Nanobody design against a DUF1349 domain-containing protein

The binder covers a patch of strands and loops on a DUF1349 domain-containing protein from an Actinomycetes bacterium, where polar side chains lie alongside aromatic and aliphatic ones. All structures here are computed, and so is every verdict on whether a mutation strengthens, weakens or preserves binding.

Target sequence: MPKDFYQAANSKEIIVNSRSLSWTSGNWSRDPVSLENNEGHLLVKAAEGSDWWRNTSYNFVHDDGHALLRSFDDGTAMEVTFRLNYTQNFDQCGIFVYADEENWTKASVEQSDGTPQLGAVVTINNSDWSTAPVSEWFGKLVTIRASRQGNALTIRAKSDGDFQMVRVAPLNENLLWQAGPYLCAPTGPNLIGEFTSWTIGDADSSLH

Starting nanobody (VHH): EVQLVESGGGLVQAGGSLRLSCVASGITISNDQLAWYRQPPGNERDWVATIDGEIIKYADSVKGRFTVSRDNAKNTLYLQMNSLEPEDTATYYCWDQNNIIWGQGTLVTVSS

Predicted complex (target, then binder):
Amino acid sequence: MPKDFYQAANSKEIIVNSRSLSWTSGNWSRDPVSLENNEGHLLVKAAEGSDWWRNTSYNFVHDDGHALLRSFDDGTAMEVTFRLNYTQNFDQCGIFVYADEENWTKASVEQSDGTPQLGAVVTINNSDWSTAPVSEWFGKLVTIRASRQGNALTIRAKSDGDFQMVRVAPLNENLLWQAGPYLCAPTGPNLIGEFTSWTIGDADSSLH
Amino acid sequence: EVQLVESGGGLVQAGGSLRLSCVASGITISNDQLAWYRQPPGNERDWVATIDGEIIKYADSVKGRFTVSRDNAKNTLYLQMNSLEPEDTATYYCWDQNNIIWGQGTLVTVSS
């Protein structure tokens, strides 16, 4: 038989049940400087210097980013949608998946020297970072999807088109996981994140 | 009262030019991240251009044709629109990211 290619073409786009989450259905890891609900869009001002990072390359720990967290159960997927309209270096918006100080994942679009970078930092004791440029997404809505099934966390993202794979990461299924929208302003004072949608539903149905 | 007021819209033939202005009152916009958005008839508001200090970004559909700038002395944001196409027909809004405020919009109609 030729190579088995049947599942790859069909699996990554199937979204089954989902429901909207209220912006009040979680707890902030760190209270933002300000919050405003503007006709269903959450506008969040990040504190200057806020970040999530653990050791790798820089030898520092930052665990003071802003994440709106709620329970994130096995067999579920969470989506966060935000506008990529921030311009300052290292400013970022996305989804944060958190169990404890040594076990978390952030997935975002992060400005890096004038280029927005889609990527994920997977932290298991130390941070492991990968990125790819998405300059064509600037000004648009971006959706990041985190799907949890068994020992795996699958991150996908999109703007105008279909979801693309960002990262598959190990996830210790014995930990209690939370997830939700997040933002950080590591070097600038004025990040306001605009979150337009927060949903939860069933995990990816096949191939993770 | 804090407000942003756009002006300079109107009817123009394809290939023509217009300059839009956005004048701020009640706030100083010289250090703010500012943007132009447009809303074509029956459609959602689309991003056009952003200016934040020395950082300037444009939507692909307007690159090379539109120029965003500001005049801090006049507390004004500008959009110079050249080589206009019928697809540029929209209500144009200015946006101040730092103060979270929209202007009321100015209509641009580009006829063939």

Numbering is sequential along each chain and follows no antibody scheme. In the starting binder, CDR1 and CDR2 meet the target loop from Asn85 to Gln88, and CDR2 also reaches target Gly114 and Phe138. Framework Trp47 rests on target Phe138 and Gly139, while CDR3 touches target Leu43, Asn85 and Ile192. Each trial mutates the reference, meaning the best binder so far, and is compared with it.

1. Ile29 goes to Phe and Gln33 to Leu, both in CDR1. Ile29 has no lasting target contact, while Gln33 hydrogen-bonds to target Thr87 and the Asn85 backbone. The likely effect is that binding gets stronger, and this variant becomes the reference. Phe29 also lacks a lasting contact, and Leu33 only grazes Asn85 and Thr87. The contacts do not explain the gain, but they suggest that the glutamine's hydrogen bonds are dispensable.

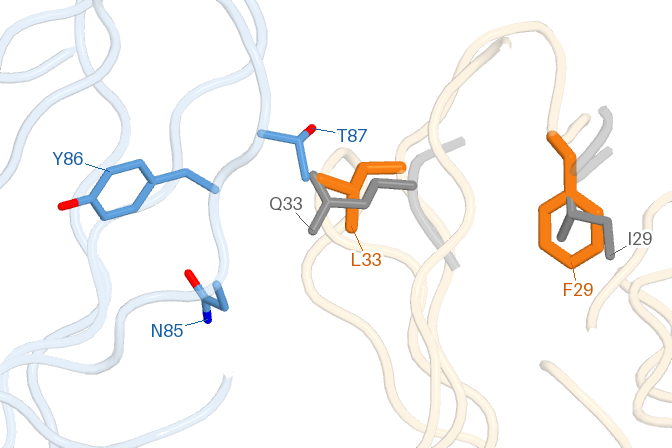
Gln33 to Leu and Ile29 to Phe, with old side chains in gray, new ones in orange and target Asn85, Tyr86 and Thr87 in blue. Here and below, any dashes link polar atoms that lie close in one sampled model; only those that persist from model to model count as bonds in the text.

2. CDR2 takes Thr50 to Val, Asp52 to Arg and Ile55 to Asn. Thr50 brushes target Thr87 and Phe138, Asp52 hydrogen-bonds to target Thr87 and Gln88, and Ile55 lies against Thr87. With these mutations in place, the modelled binder appears to fall far below the reference. It has no reliable placement on the target, so new contacts cannot be read. One possible cause is that a long, positive arginine cannot accept hydrogen bonds as aspartate does.

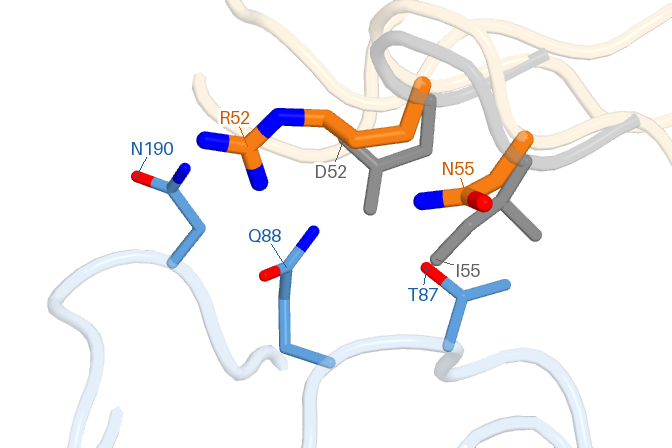
Asp52 to Arg and Ile55 to Asn, overlaid on the reference pose, with target Thr87, Gln88 and Asn190.

3. The mutations are Lys57 to Tyr in CDR2, and Asn98 to Tyr and Ile100 to Leu in CDR3. Lys57 lies on target Phe138 and hydrogen-bonds to the Gly114 backbone, Asn98 grazes target Asn190, and Ile100 rests on target Ile192. As a result of these changes, predicted affinity increases, and all three join the reference. Tyr57 keeps the lysine's contacts, adds packing against target Thr87 and hydrogen-bonds to target Gln111. Tyr98 settles against Asn190, and Leu100 stays on Ile192. Elsewhere in the binder, Thr50 now packs against Phe138, Asp52 packs against Thr87, and Gln97 bonds to the target's Asn85 backbone. The tyrosines, each a broad ring with a polar tip, plausibly suit this mixed surface, though no single mutation can take the credit.

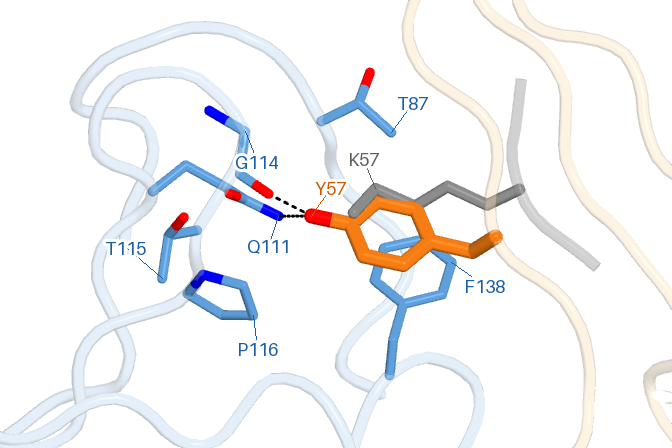
Lys57 to Tyr, with target Thr87, Gln111, Gly114 and Phe138.

4. Leu33 goes to Tyr and Tyr98 to Trp. In the current reference, Leu33 sits against target Thr87 and Tyr98 against target Asn190. As long as this pair is included, the binder is expected to underperform the reference badly. No dependable bound arrangement emerges. Both side chains grow, so crowding against the target loops is possible.

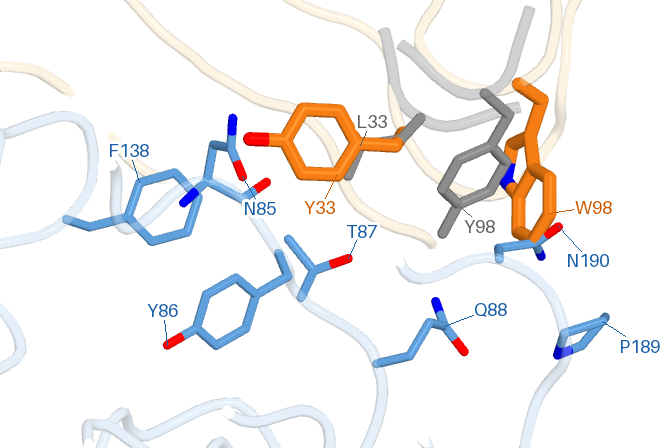
Tyr98 to Trp and Leu33 to Tyr, overlaid on the reference pose, with target Asn85, Thr87 and Asn190.

5. Ile55 to His and Tyr98 to Phe alter residues that touch target Thr87 and Asn190, respectively. The likely effect is much weaker binding. The model cannot place the variant with confidence. A polar ring may fit poorly where isoleucine sat, or the hydroxyl of Tyr98 may matter, although no hydrogen bond from it to the target is seen.

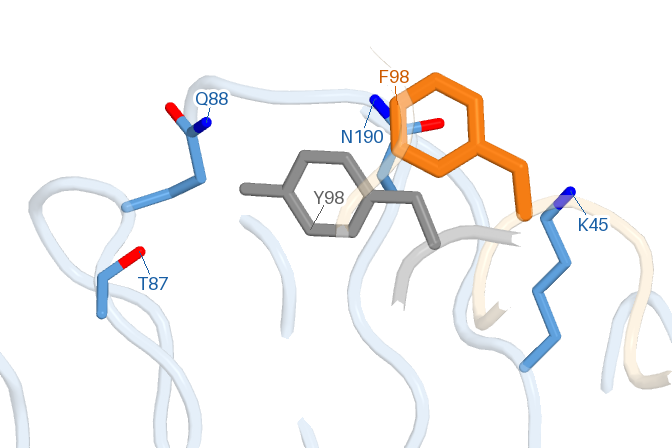
Tyr98 to Phe, with target Lys45, Thr87, Gln88 and Asn190.

6. This trial pairs Leu33 to Thr with Thr50 to Val. Leu33 leans on target Thr87, and Thr50 on target Phe138. With both in place, the binder appears far weaker than the reference in the prediction. Its position on the target is uncertain. Threonine offers less nonpolar reach than leucine, while valine keeps threonine's shape but lacks its hydroxyl, and either loss could be responsible.

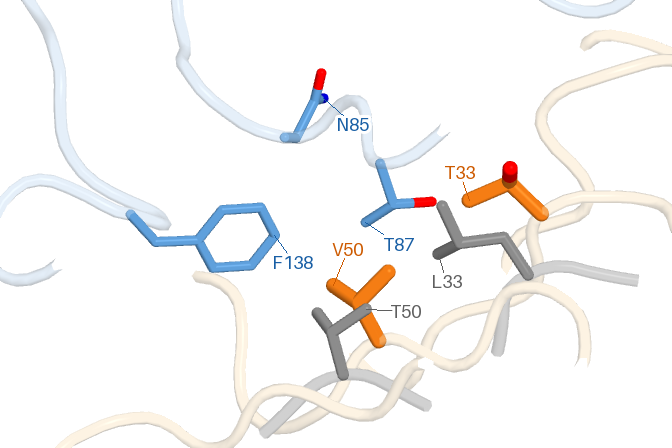
Thr50 to Val and Leu33 to Thr, with target Asn85, Thr87 and Phe138.

7. Asp52 goes to Ala, Ile55 to Asp and Leu100 to Asp. Asp52 bonds to target Thr87 and Gln88, while Ile55 and Leu100 cover target Thr87 and Ile192, respectively. As a result of these mutations, computed affinity drops sharply. No trustworthy complex is found. Alanine cannot make the aspartate's hydrogen bonds, and putting charges at two packing positions probably adds a cost for stripping away their water.

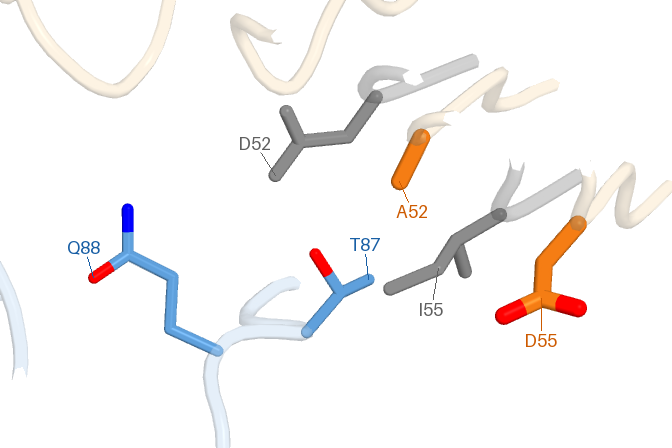
Asp52 to Ala and Ile55 to Asp, with target Thr87 and Gln88.

8. The mutations are Asp52 to His, Tyr98 to Thr and Leu100 to Phe. Asp52 engages target Thr87 and Gln88, Tyr98 meets target Asn190, and Leu100 meets target Ile192. As long as it carries this set, the binder is predicted to trail the reference by a wide margin. Its binding mode is unresolved. Rings may be too bulky at positions 52 and 100, and threonine may be too short to cover Asn190.

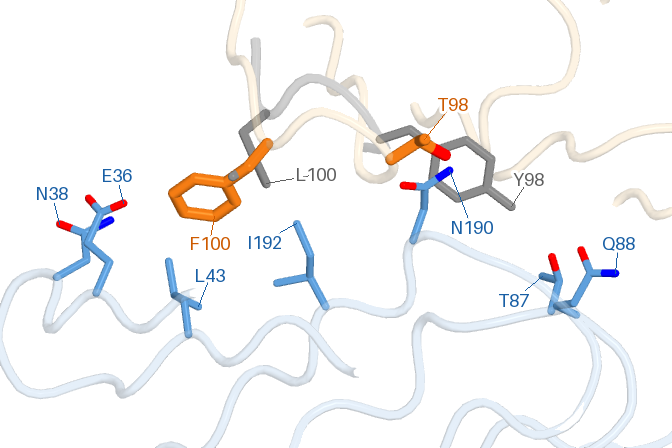
Leu100 to Phe and Tyr98 to Thr, with target Leu43, Asn190 and Ile192.

9. Thr50 goes to Asp and, in CDR3, Gln97 to Thr. Thr50 touches target Phe138, while Gln97 lies along target Asn85 and bonds to its backbone. The likely effect is that binding gets far weaker. Without a credible pose, the cause is conjecture: a carboxylate is a poor partner for an aromatic face, and threonine lacks glutamine's reach.

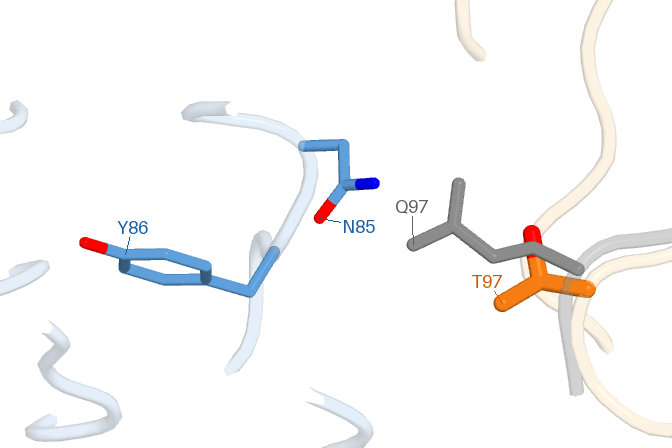
Gln97 to Thr, overlaid on the reference pose, with target Asn85 and Tyr86.

10. This trial combines Tyr57 to Lys with Tyr98 to Phe. Tyr57 contacts target Thr87, Gln111, Gly114 and Phe138, and Tyr98 contacts target Asn190. With these in place, the modelled binder appears to underperform the reference greatly. Here the contacts can be read. Lys57 keeps the packing and the Gly114 backbone bond but lacks the bond to Gln111, and Phe98 still lies on Asn190. The binder also loses the packing of Thr50 on Phe138 and of Asp52 on Thr87. Its Gln97 switches from the backbone of target Asn85 to that of Ile192, and its Tyr37 picks up target Arg83. The Gln111 bond may help seat the wider interface, but the change at position 98 could also contribute to the loss.

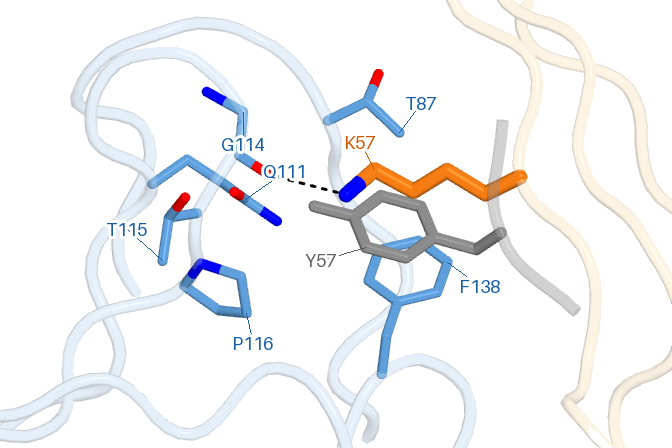
Tyr57 to Lys, with target Thr87, Gln111, Gly114 and Phe138.

11. Leu33 goes to Phe, Asp52 to Gln and Tyr98 to Phe. The first two touch target Thr87, Asp52 also bonds to target Gln88, and Tyr98 rests on target Asn190. As a result of the three mutations, predicted affinity falls steeply. The complex is too uncertain to inspect. Larger side chains may crowd Thr87, though the lost charge or hydroxyl could matter as well.

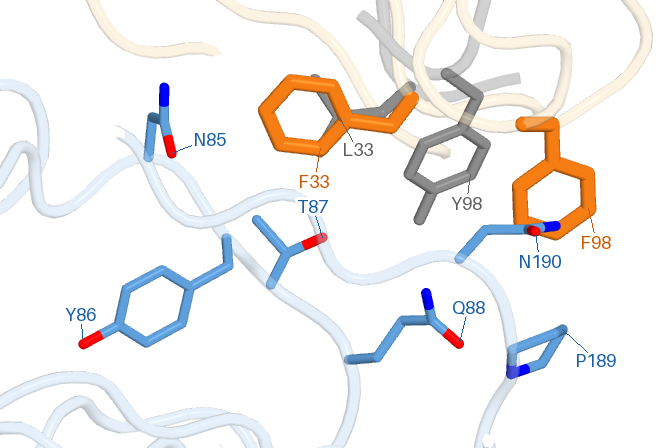
Tyr98 to Phe and Leu33 to Phe, with target Asn85, Thr87 and Asn190.

12. CDR3 takes Tyr98 to His and Leu100 to Phe, at its contacts with target Asn190 and Ile192. As long as both are included, the binder is expected to fall well short of the reference. No convincing pose is obtained. Histidine offers a smaller, more polar ring than tyrosine, and a flat phenylalanine may fit Ile192 less well than a branched side chain does.

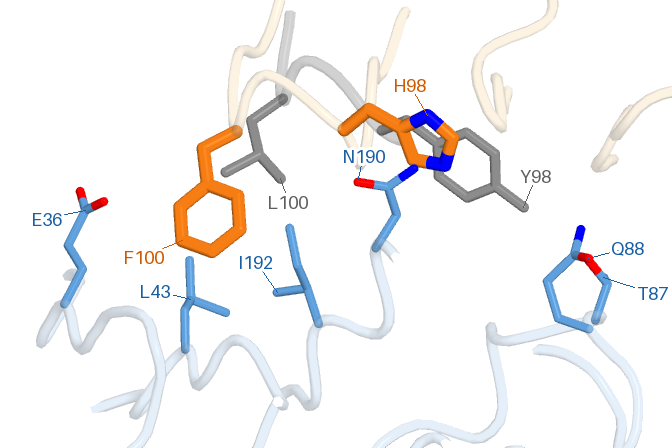
Leu100 to Phe and Tyr98 to His, with target Leu43, Asn190 and Ile192.

13. Leu33 to Tyr and Ile55 to Val change residues that both lie against target Thr87. The likely effect is a large loss of binding. The variant cannot be positioned reliably. Adding bulk at one position and trimming it at the other may spoil the fit around Thr87. Tyr33 also features in trial 4, but neither trial isolates it.

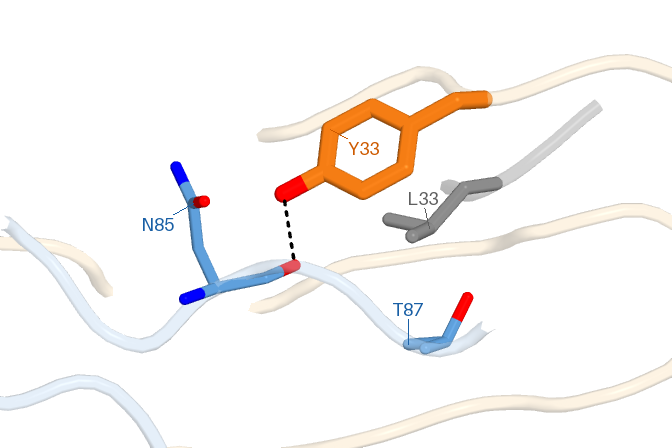
Leu33 to Tyr, with target Asn85 and Thr87.

14. Thr50 goes to Val and Tyr57 to Gln. Both old residues touch target Phe138, and Tyr57 also reaches target Thr87, Gln111 and Gly114. With this pair in place, the binder appears much weaker than the reference in the model. Its contacts remain undetermined. Glutamine can form hydrogen bonds but probably cannot replace the ring's packing, and Val50 may share the blame.

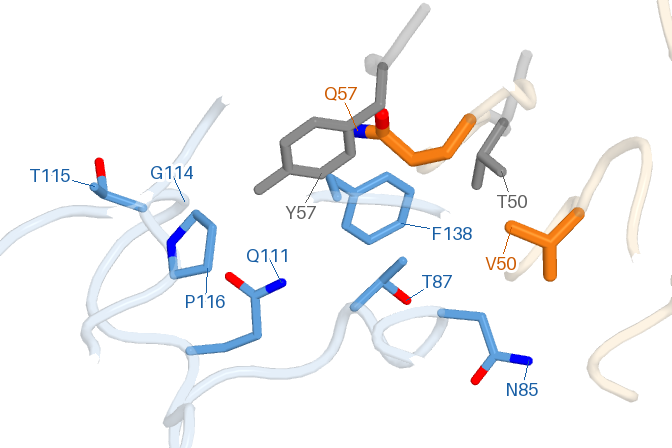
Tyr57 to Gln and Thr50 to Val, with target Thr87, Gln111, Gly114 and Phe138.

15. The mutations are Thr50 to Ile, Gln97 to Ser and Tyr98 to Trp, at contacts with target Phe138, Asn85 and Asn190, respectively. As a result, computed affinity decreases greatly. No bound pose can be trusted. Serine may not reach the Asn85 backbone, while isoleucine and tryptophan may need more room than their sites allow.

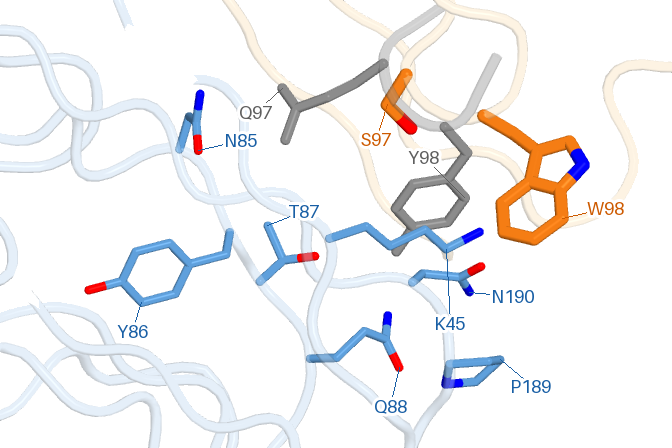
Tyr98 to Trp and Gln97 to Ser, overlaid on the reference pose, with target Asn85, Thr87 and Asn190.

The best design is the one from trial 3, carrying Ile29 to Phe, Gln33 to Leu, Lys57 to Tyr, Asn98 to Tyr and Ile100 to Leu. It is predicted to bind far better than the start, with moderate confidence in the modelled interface.

Final sequence: EVQLVESGGGLVQAGGSLRLSCVASGITFSNDLLAWYRQPPGNERDWVATIDGEIIYYADSVKGRFTVSRDNAKNTLYLQMNSLEPEDTATYYCWDQYNLIWGQGTLVTVSS

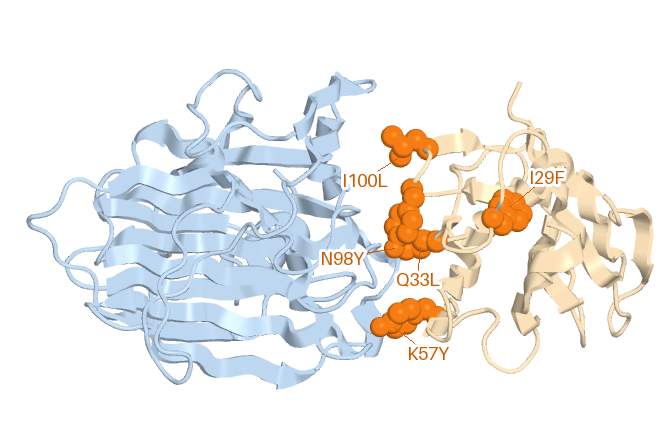
The final complex, with the target in pale blue, the binder in pale orange and side chains that differ from the start as orange spheres.

The predictions favor a binder that surrounds target Thr87 and covers target Phe138. Around Thr87, they favor medium-sized aliphatic side chains at binder Leu33 and Ile55, plus a short hydrogen-bond acceptor, Asp52, that also reaches target Gln88. Binder Trp47 and the small, polar Thr50 cover Phe138. Binder Tyr57 links the two areas, packing against both while bonding to target Gln111 and the Gly114 backbone. In CDR3, the favored set is a long amide at Gln97 for target Asn85, tyrosine at 98 for target Asn190, and an aliphatic residue at 100 for target Ile192.

The predictions disfavor combinations that put rings at binder positions 33 or 100, add charge at 50, 55 or 100, or replace Asp52, Gln97 or either of Tyr57 and Tyr98. Even conservative changes such as Thr50 to Val and Tyr98 to Phe appear only in variants predicted to be much weaker. Because every mutation is tested alongside others, these preferences are firmer for the set than for any single position.